Client: The target is the IS66 family insertion sequence element accessory protein TnpB from Sutterella: MKLDFGDRRITIVLAPVDMRYGYAALSRFAQERLFIDPDGGGDVVVFVGKHRKTAKVIWSDVCGGWLLYRRLHQQKFARFMAKLESQTVLNFTADEVISFLDGKSKTG

The starting nanobody is: QVQLVESGGGLVQPGGRLRLSCAASGFTSTINYMQWYRQSPGTERELVAAIQVLTGRADYGDSVKGRFTISRDNAKTTVYLEMNSLKPEDTATYYCSAFTWDGEYWGRGTQVTVSS

Consultant: Every structure and binding effect discussed here is a prediction, and none has been measured.

Client: Numbering the nanobody sequentially, the first step is V53I+L54G in CDR2 with S97I+G103Q in CDR3. The starting design has no reliable pose, so the old contacts are unknown. Does this raise, lower or preserve binding?

Consultant: It lowers predicted binding. The variant also lacks a dependable pose, so no contacts explain the drop. The starting design remains the parent, the best so far, on which each step builds.

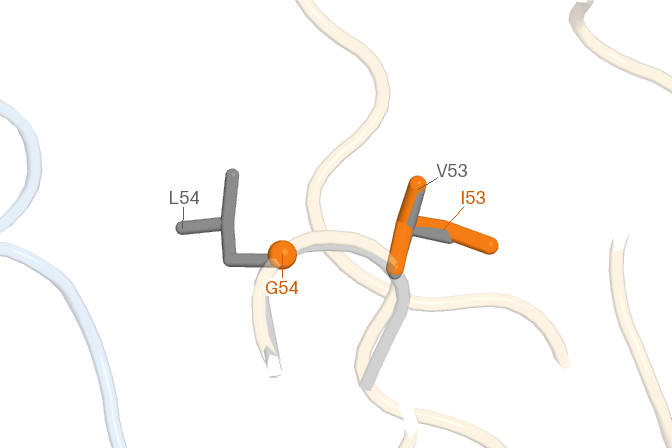
L54G and V53I, with no target residue near enough to draw; close-ups show old side chains in gray, new ones in orange and target residues in blue. Throughout, dashed lines are the polar contacts of just the one model drawn; the text follows the consensus of the predictions, so the two can differ.

Client: How would you tag F27R+I31L in CDR1 with F99S in CDR3, again without known contacts: better, worse or tie?

Consultant: Worse, by prediction. Two aromatic rings give way to polar groups, but without a settled pose the cause is unclear.

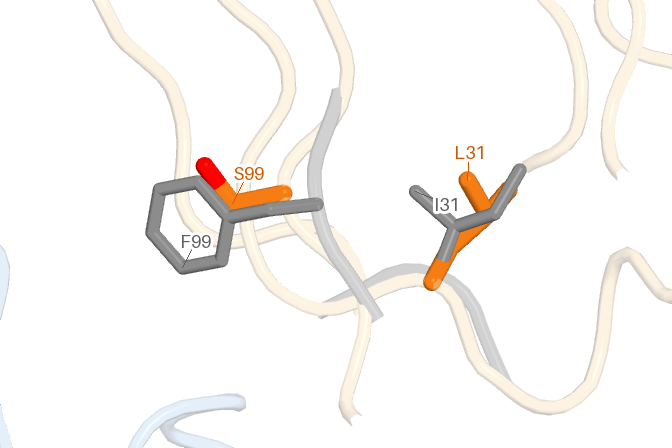
F99S and I31L, with no target residue in range.

Client: With F99G alone, which removes that CDR3 side chain, is binding tightened or loosened?

Consultant: Loosened, by the look of the prediction, and the placement is still uncertain. Together with the serine variant, this hints that position 99 needs some nonpolar bulk.

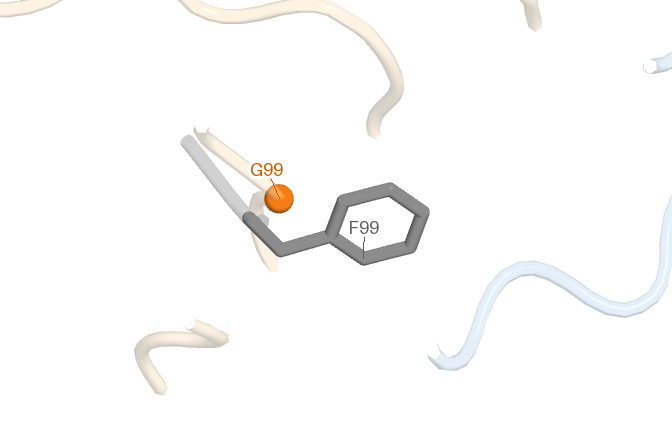
F99G, with no target residue close enough to show.

Client: T28 in CDR1 has no known partner either. Does T28I bind more or less avidly than the parent?

Consultant: Less avidly, the prediction says. The added hydrophobicity yields no clear pose to interpret, and the parent stays.

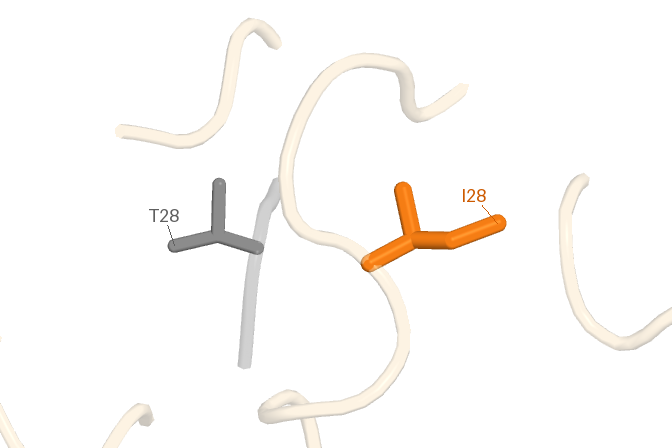
T28I, with no target residue drawn nearby.

Client: Y33F+A50S+F99L changes one residue in each CDR, none with established contacts. Does it weaken or strengthen binding?

Consultant: It strengthens predicted binding greatly, and becomes the parent. A defined pose appears: binder F33 packs against target T11, V13 and L34, S50 grazes target L34, and L99 rests on target A15. Phenylalanine lacks tyrosine's hydroxyl, which may suit that largely nonpolar patch, while leucine keeps nonpolar bulk at 99. No mutation can take the credit alone.

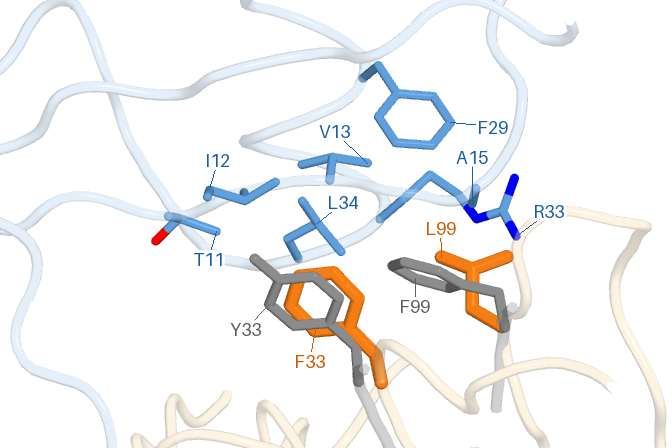
Y33F and F99L with target T11, V13, A15 and L34.

Client: Next is T30L+F33V+L54R+E104H. Binder T30 touches target L14 and hydrogen-bonds to E85, and F33 covers the patch just described. L54 skims target Q87 to V89, and E104 forms a salt bridge with target R33. Is this a gain-of-binding variant?

Consultant: No, it is predicted to lose binding heavily, and the pose becomes unreliable. Valine may be too small to replace the ring at 33, though the other mutations could contribute.

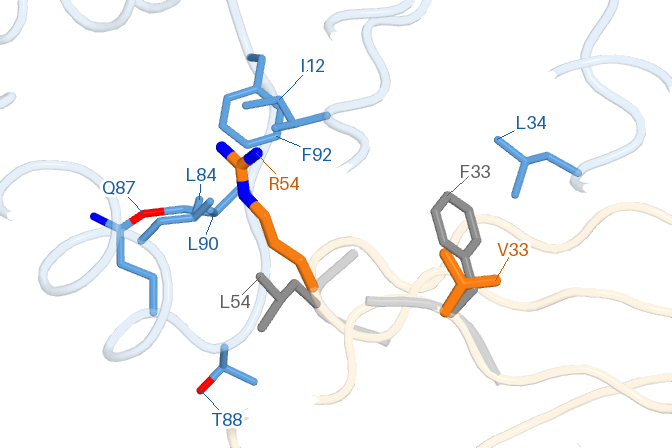
L54R and F33V laid onto the parent's pose, near target I12, L34, L84 and L90.

Client: Consider N32R+Q35M+L54N+E104K. Binder N32 hydrogen-bonds to the target backbone at I12, L14 and A15, and Q35 to the backbone of target R33. L54 and E104 sit as before. Is binding raised, lowered or preserved?

Consultant: Sharply lowered in the prediction, with no trustworthy pose. Plausibly, arginine and methionine cannot reproduce the amides' backbone bonds, and lysine puts a positive charge beside target R33.

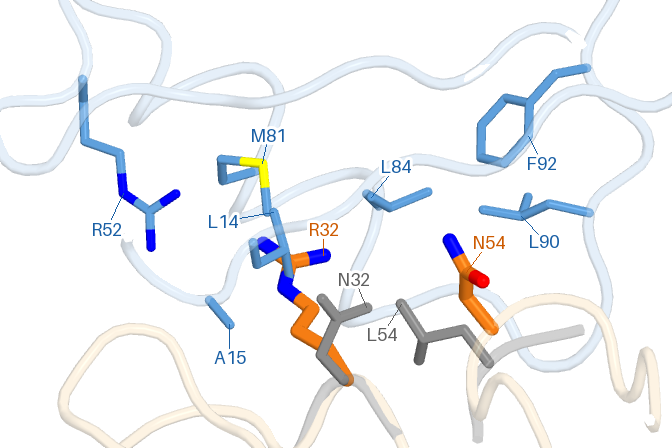
N32R and L54N overlaid on the parent's pose, with target L14, A15, L84 and L90.

Client: In CDR3, W101 lies against target L14 and R52. Is W101N better, worse or a tie?

Consultant: Better, as modelled, so it is the new parent. N101 keeps the contact with target L14 and gives up R52. A small polar residue may suit surroundings that include charged target K50, R52 and E85, although the contacts alone do not explain the gain.

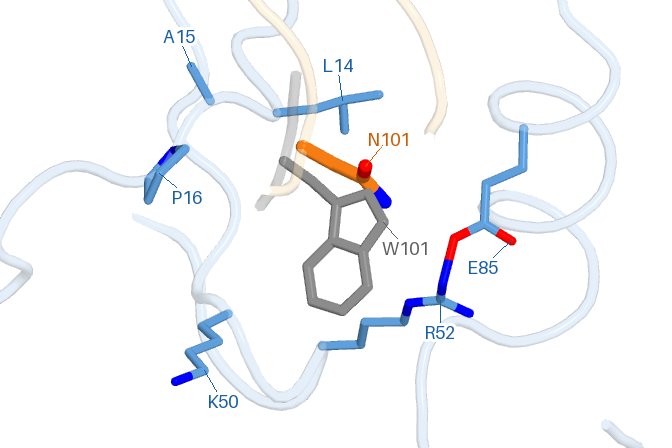
W101N among target L14, K50, R52 and E85.

Client: Now L54M+T55M+R57W+T100E. In this parent, L54 packs against target L84 and Q87, and T55 against F92. R57 forms a salt bridge with target D43 and lies along I36 and the like-charged R9, while T100 brushes target L14 to P16. Tightened or loosened?

Consultant: Loosened a great deal, going by the prediction, and no firm pose remains. Tryptophan cannot make the salt bridge, which is one possible cause among these mutations.

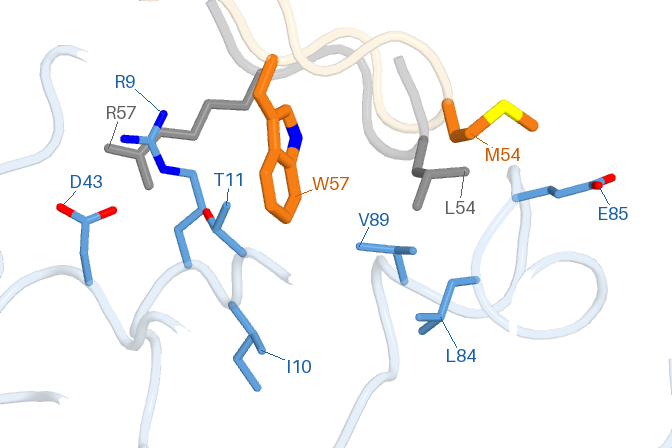
R57W and L54M with target R9, D43, L84 and V89.

Client: E104Y by itself replaces the glutamate paired with target R33. Does it bind more or less avidly?

Consultant: About equally avidly, by prediction, so the parent is unchanged. Y104 packs against target A15, P16, F29 and R33 and hydrogen-bonds to the P16 backbone. These contacts seem to offset the lost salt bridge.

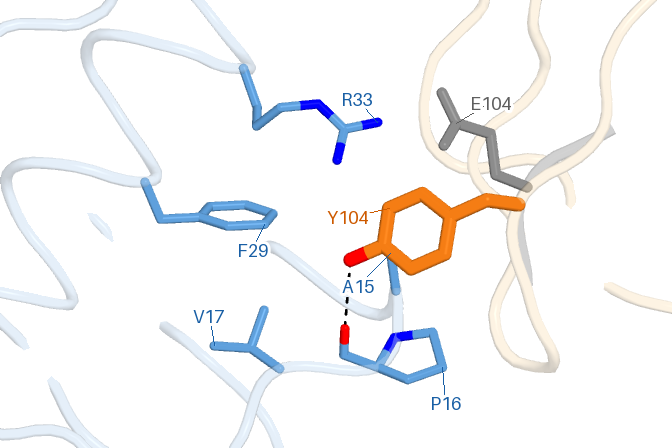
E104Y beside target A15, P16, F29 and R33.

Client: What about I31D+L54W+T100Y? I31 has no persistent partner, L54 meets target L84 and Q87, and T100 lightly touches target L14 to P16. Does binding weaken or strengthen?

Consultant: It weakens markedly in the model. W54 reaches target F80 and F92, and binder D59 picks up target F35, but D31 finds no partner and Y100 only grazes target A15 and P16. Binder N32 loses its bond to the target A15 backbone. The larger rings may shift the loops enough to disturb that anchor.

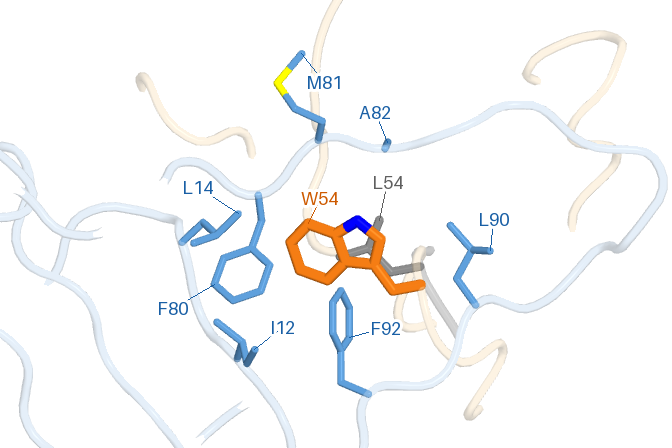
L54W near target F80, L90 and F92.

Client: Take I31Y+Q35L+L54A+D102L. I31 and L54 are as just described, Q35 bonds to the target R33 backbone, and D102 just reaches target P16. Does this count as a gain?

Consultant: No, it loses predicted binding. Y31 packs against target T88 and V89 and pairs backbone to backbone with T88 and L90, while binder F27 and T30 add contacts nearby. However, L35 loses the hydrogen bond, A54 only skims the target, and L102 has no steady partner. Binder N32 also lets go of target L14 and A15, so CDR1 may be trading a valuable grip for a lesser one.

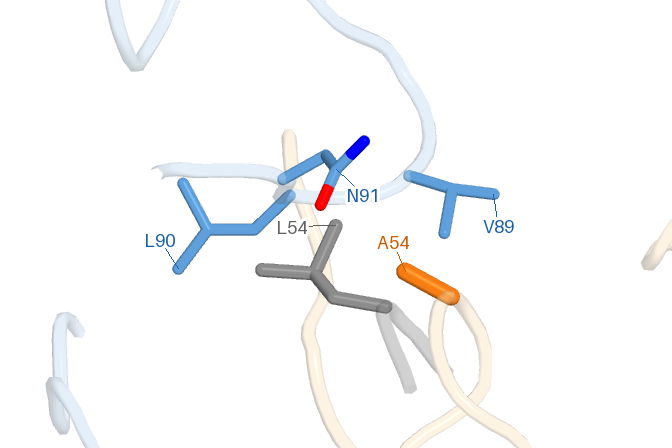
L54A, with the parent laid onto the new pose, beside target V89, L90 and N91.

Client: In CDR1, T30 rests on target E85. Does T30V raise, lower or preserve binding?

Consultant: It roughly preserves predicted binding and is not adopted. V30 keeps that contact and adds target L14. Valine is close to threonine in shape, so the hydroxyl appears dispensable.

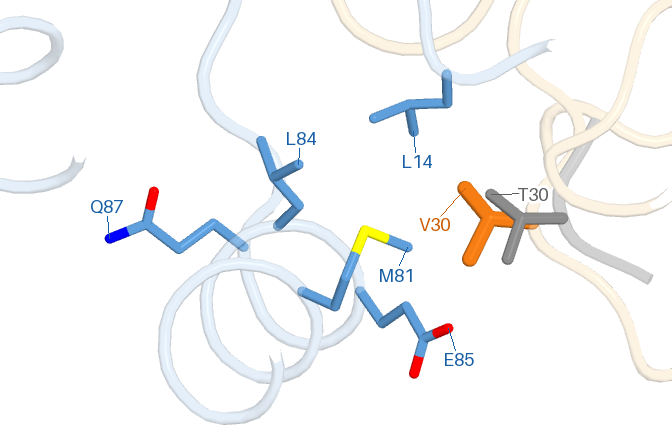
T30V with target L14, L84, E85 and Q87.

Client: In CDR2, T55 packs against target F92. Which tag fits T55S: better, worse or tie?

Consultant: A predicted tie, leaving the parent in place. S55 makes only glancing contact with target L90 and N91, and binder T30 slips off target E85. The packing on F92 apparently contributes little.

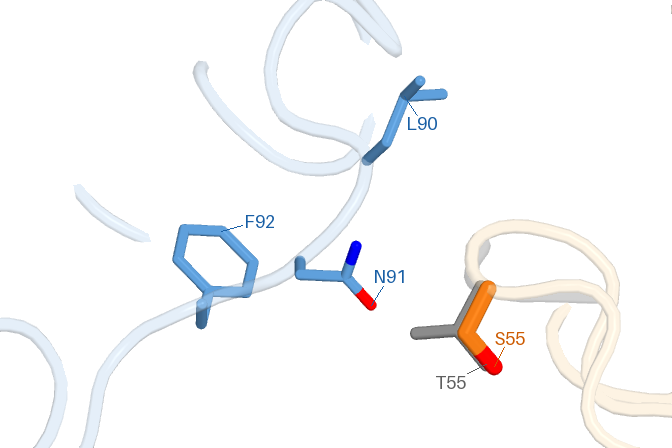
T55S next to target L90, N91 and F92.

Client: In S50I+D59Y+D102S+G103S, all the old contacts are light: S50 with target L34, D59 with target L34 to I36, and D102 and G103 with target P16. Is binding tightened or loosened?

Consultant: Much loosened, it appears from the prediction, with no dependable pose. Light contact need not mean spare room, and isoleucine and tyrosine might crowd the target around L34. Replacing the glycine could also strain CDR3.

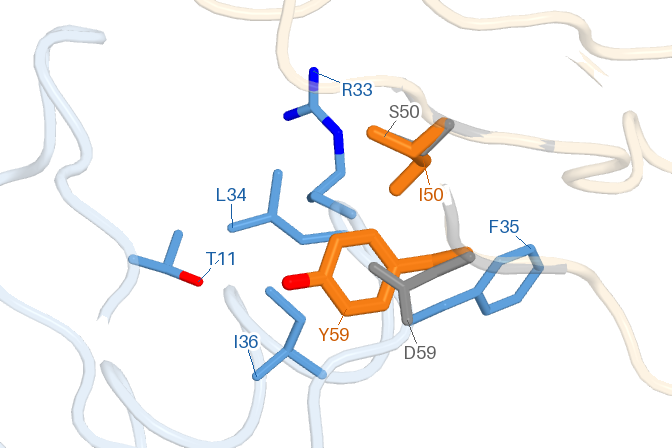
D59Y and S50I placed on the parent's pose, near target L34, F35 and I36.

Client: N32I+R57Y+D102E alters the asparagine bonded to the target backbone, the arginine paired with target D43, and the aspartate near target P16. More or less avid?

Consultant: Far less avid, as computed, and the pose is again uncertain. Isoleucine's side chain cannot hydrogen-bond, and tyrosine has no positive charge. This fits the earlier losses involving 32 and 57, though neither position is tested alone.

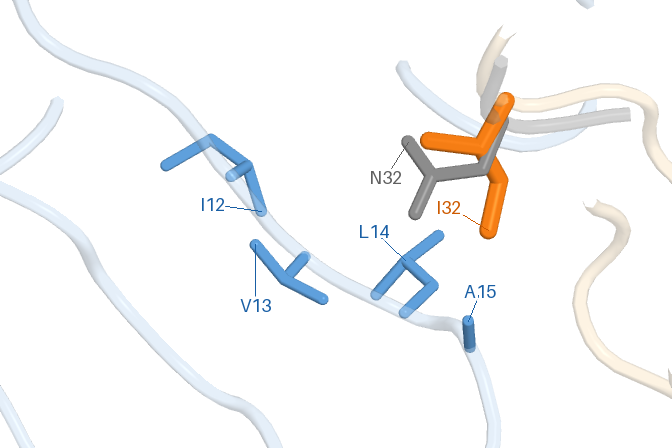
N32I against target I12, V13, L14 and A15.

Client: Then T30V+L54G+A58G+E104Y. T30 touches target E85, L54 touches target L84 and Q87, A58 has no lasting contact, and E104 pairs with target R33. Does this weaken or strengthen binding?

Consultant: It strengthens predicted binding and becomes the parent. V30 nestles among target L14, E85, Q87, V89 and L90. Y104 packs against target A15 and P16 and bonds to the P16 backbone. G54 only brushes the target, and G58 has no steady partner. Binder I31 now pairs its backbone with target T88 and L90, and V53 meets target V89.

T30V and E104Y each tie alone, so the glycines, or the combination, may let the loops settle against the target. L54G also appears in the first step's losing variant, so its value may depend on context.

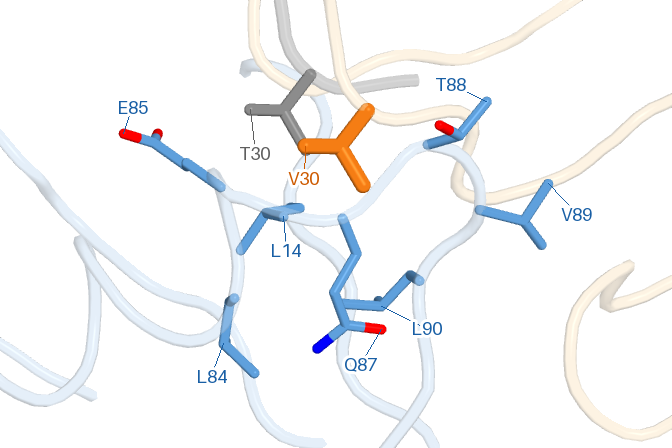
T30V surrounded by target L14, E85, Q87, V89 and L90.

Client: Which design comes out best overall?

Consultant: That one, with a confidently modelled interface and far better predicted binding than the start. It carries T30V+Y33F+A50S+L54G+A58G+F99L+W101N+E104Y: QVQLVESGGGLVQPGGRLRLSCAASGFTSVINFMQWYRQSPGTERELVASIQVGTGRGDYGDSVKGRFTISRDNAKTTVYLEMNSLKPEDTATYYCSALTNDGYYWGRGTQVTVSS

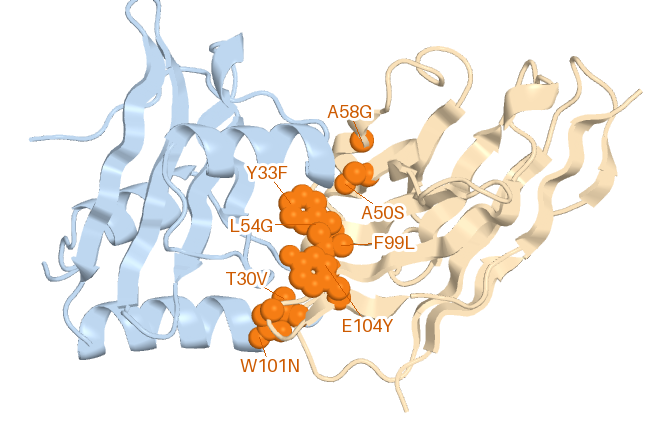
The whole final complex, with the target pale blue, the binder pale orange and side chains differing from the start as orange spheres.

Client: What does this target want from a binder?

Consultant: The predictions favor a CDR1 that grips exposed target backbone. Binder N32's amide bonds to target I12, L14 and A15, Q35's to target R33, and the backbone at 31 pairs with target T88 and L90 without needing tyrosine. They also favor nonpolar packing, with phenylalanine at 33 over target V13 and L34, leucine at 99 on A15, and compact valine at 30 near L14.

Around that core, the favored design keeps R57 opposite target D43, small residues at 50 and 54, and asparagine rather than tryptophan at 101, where it ends up bonded to target E85. Position 104 accepts glutamate or tyrosine. Framework Y37, L47 and K76 add support at target R33, L34 and V89.

The predictions argue against shrinking 33 or 99, replacing the amides at 32 and 35, removing the charge at 57, or adding bulk at 50, 54 and 59. Most of those warnings come from combined mutations, so they are less certain than the preference at 101, which a single mutation isolates.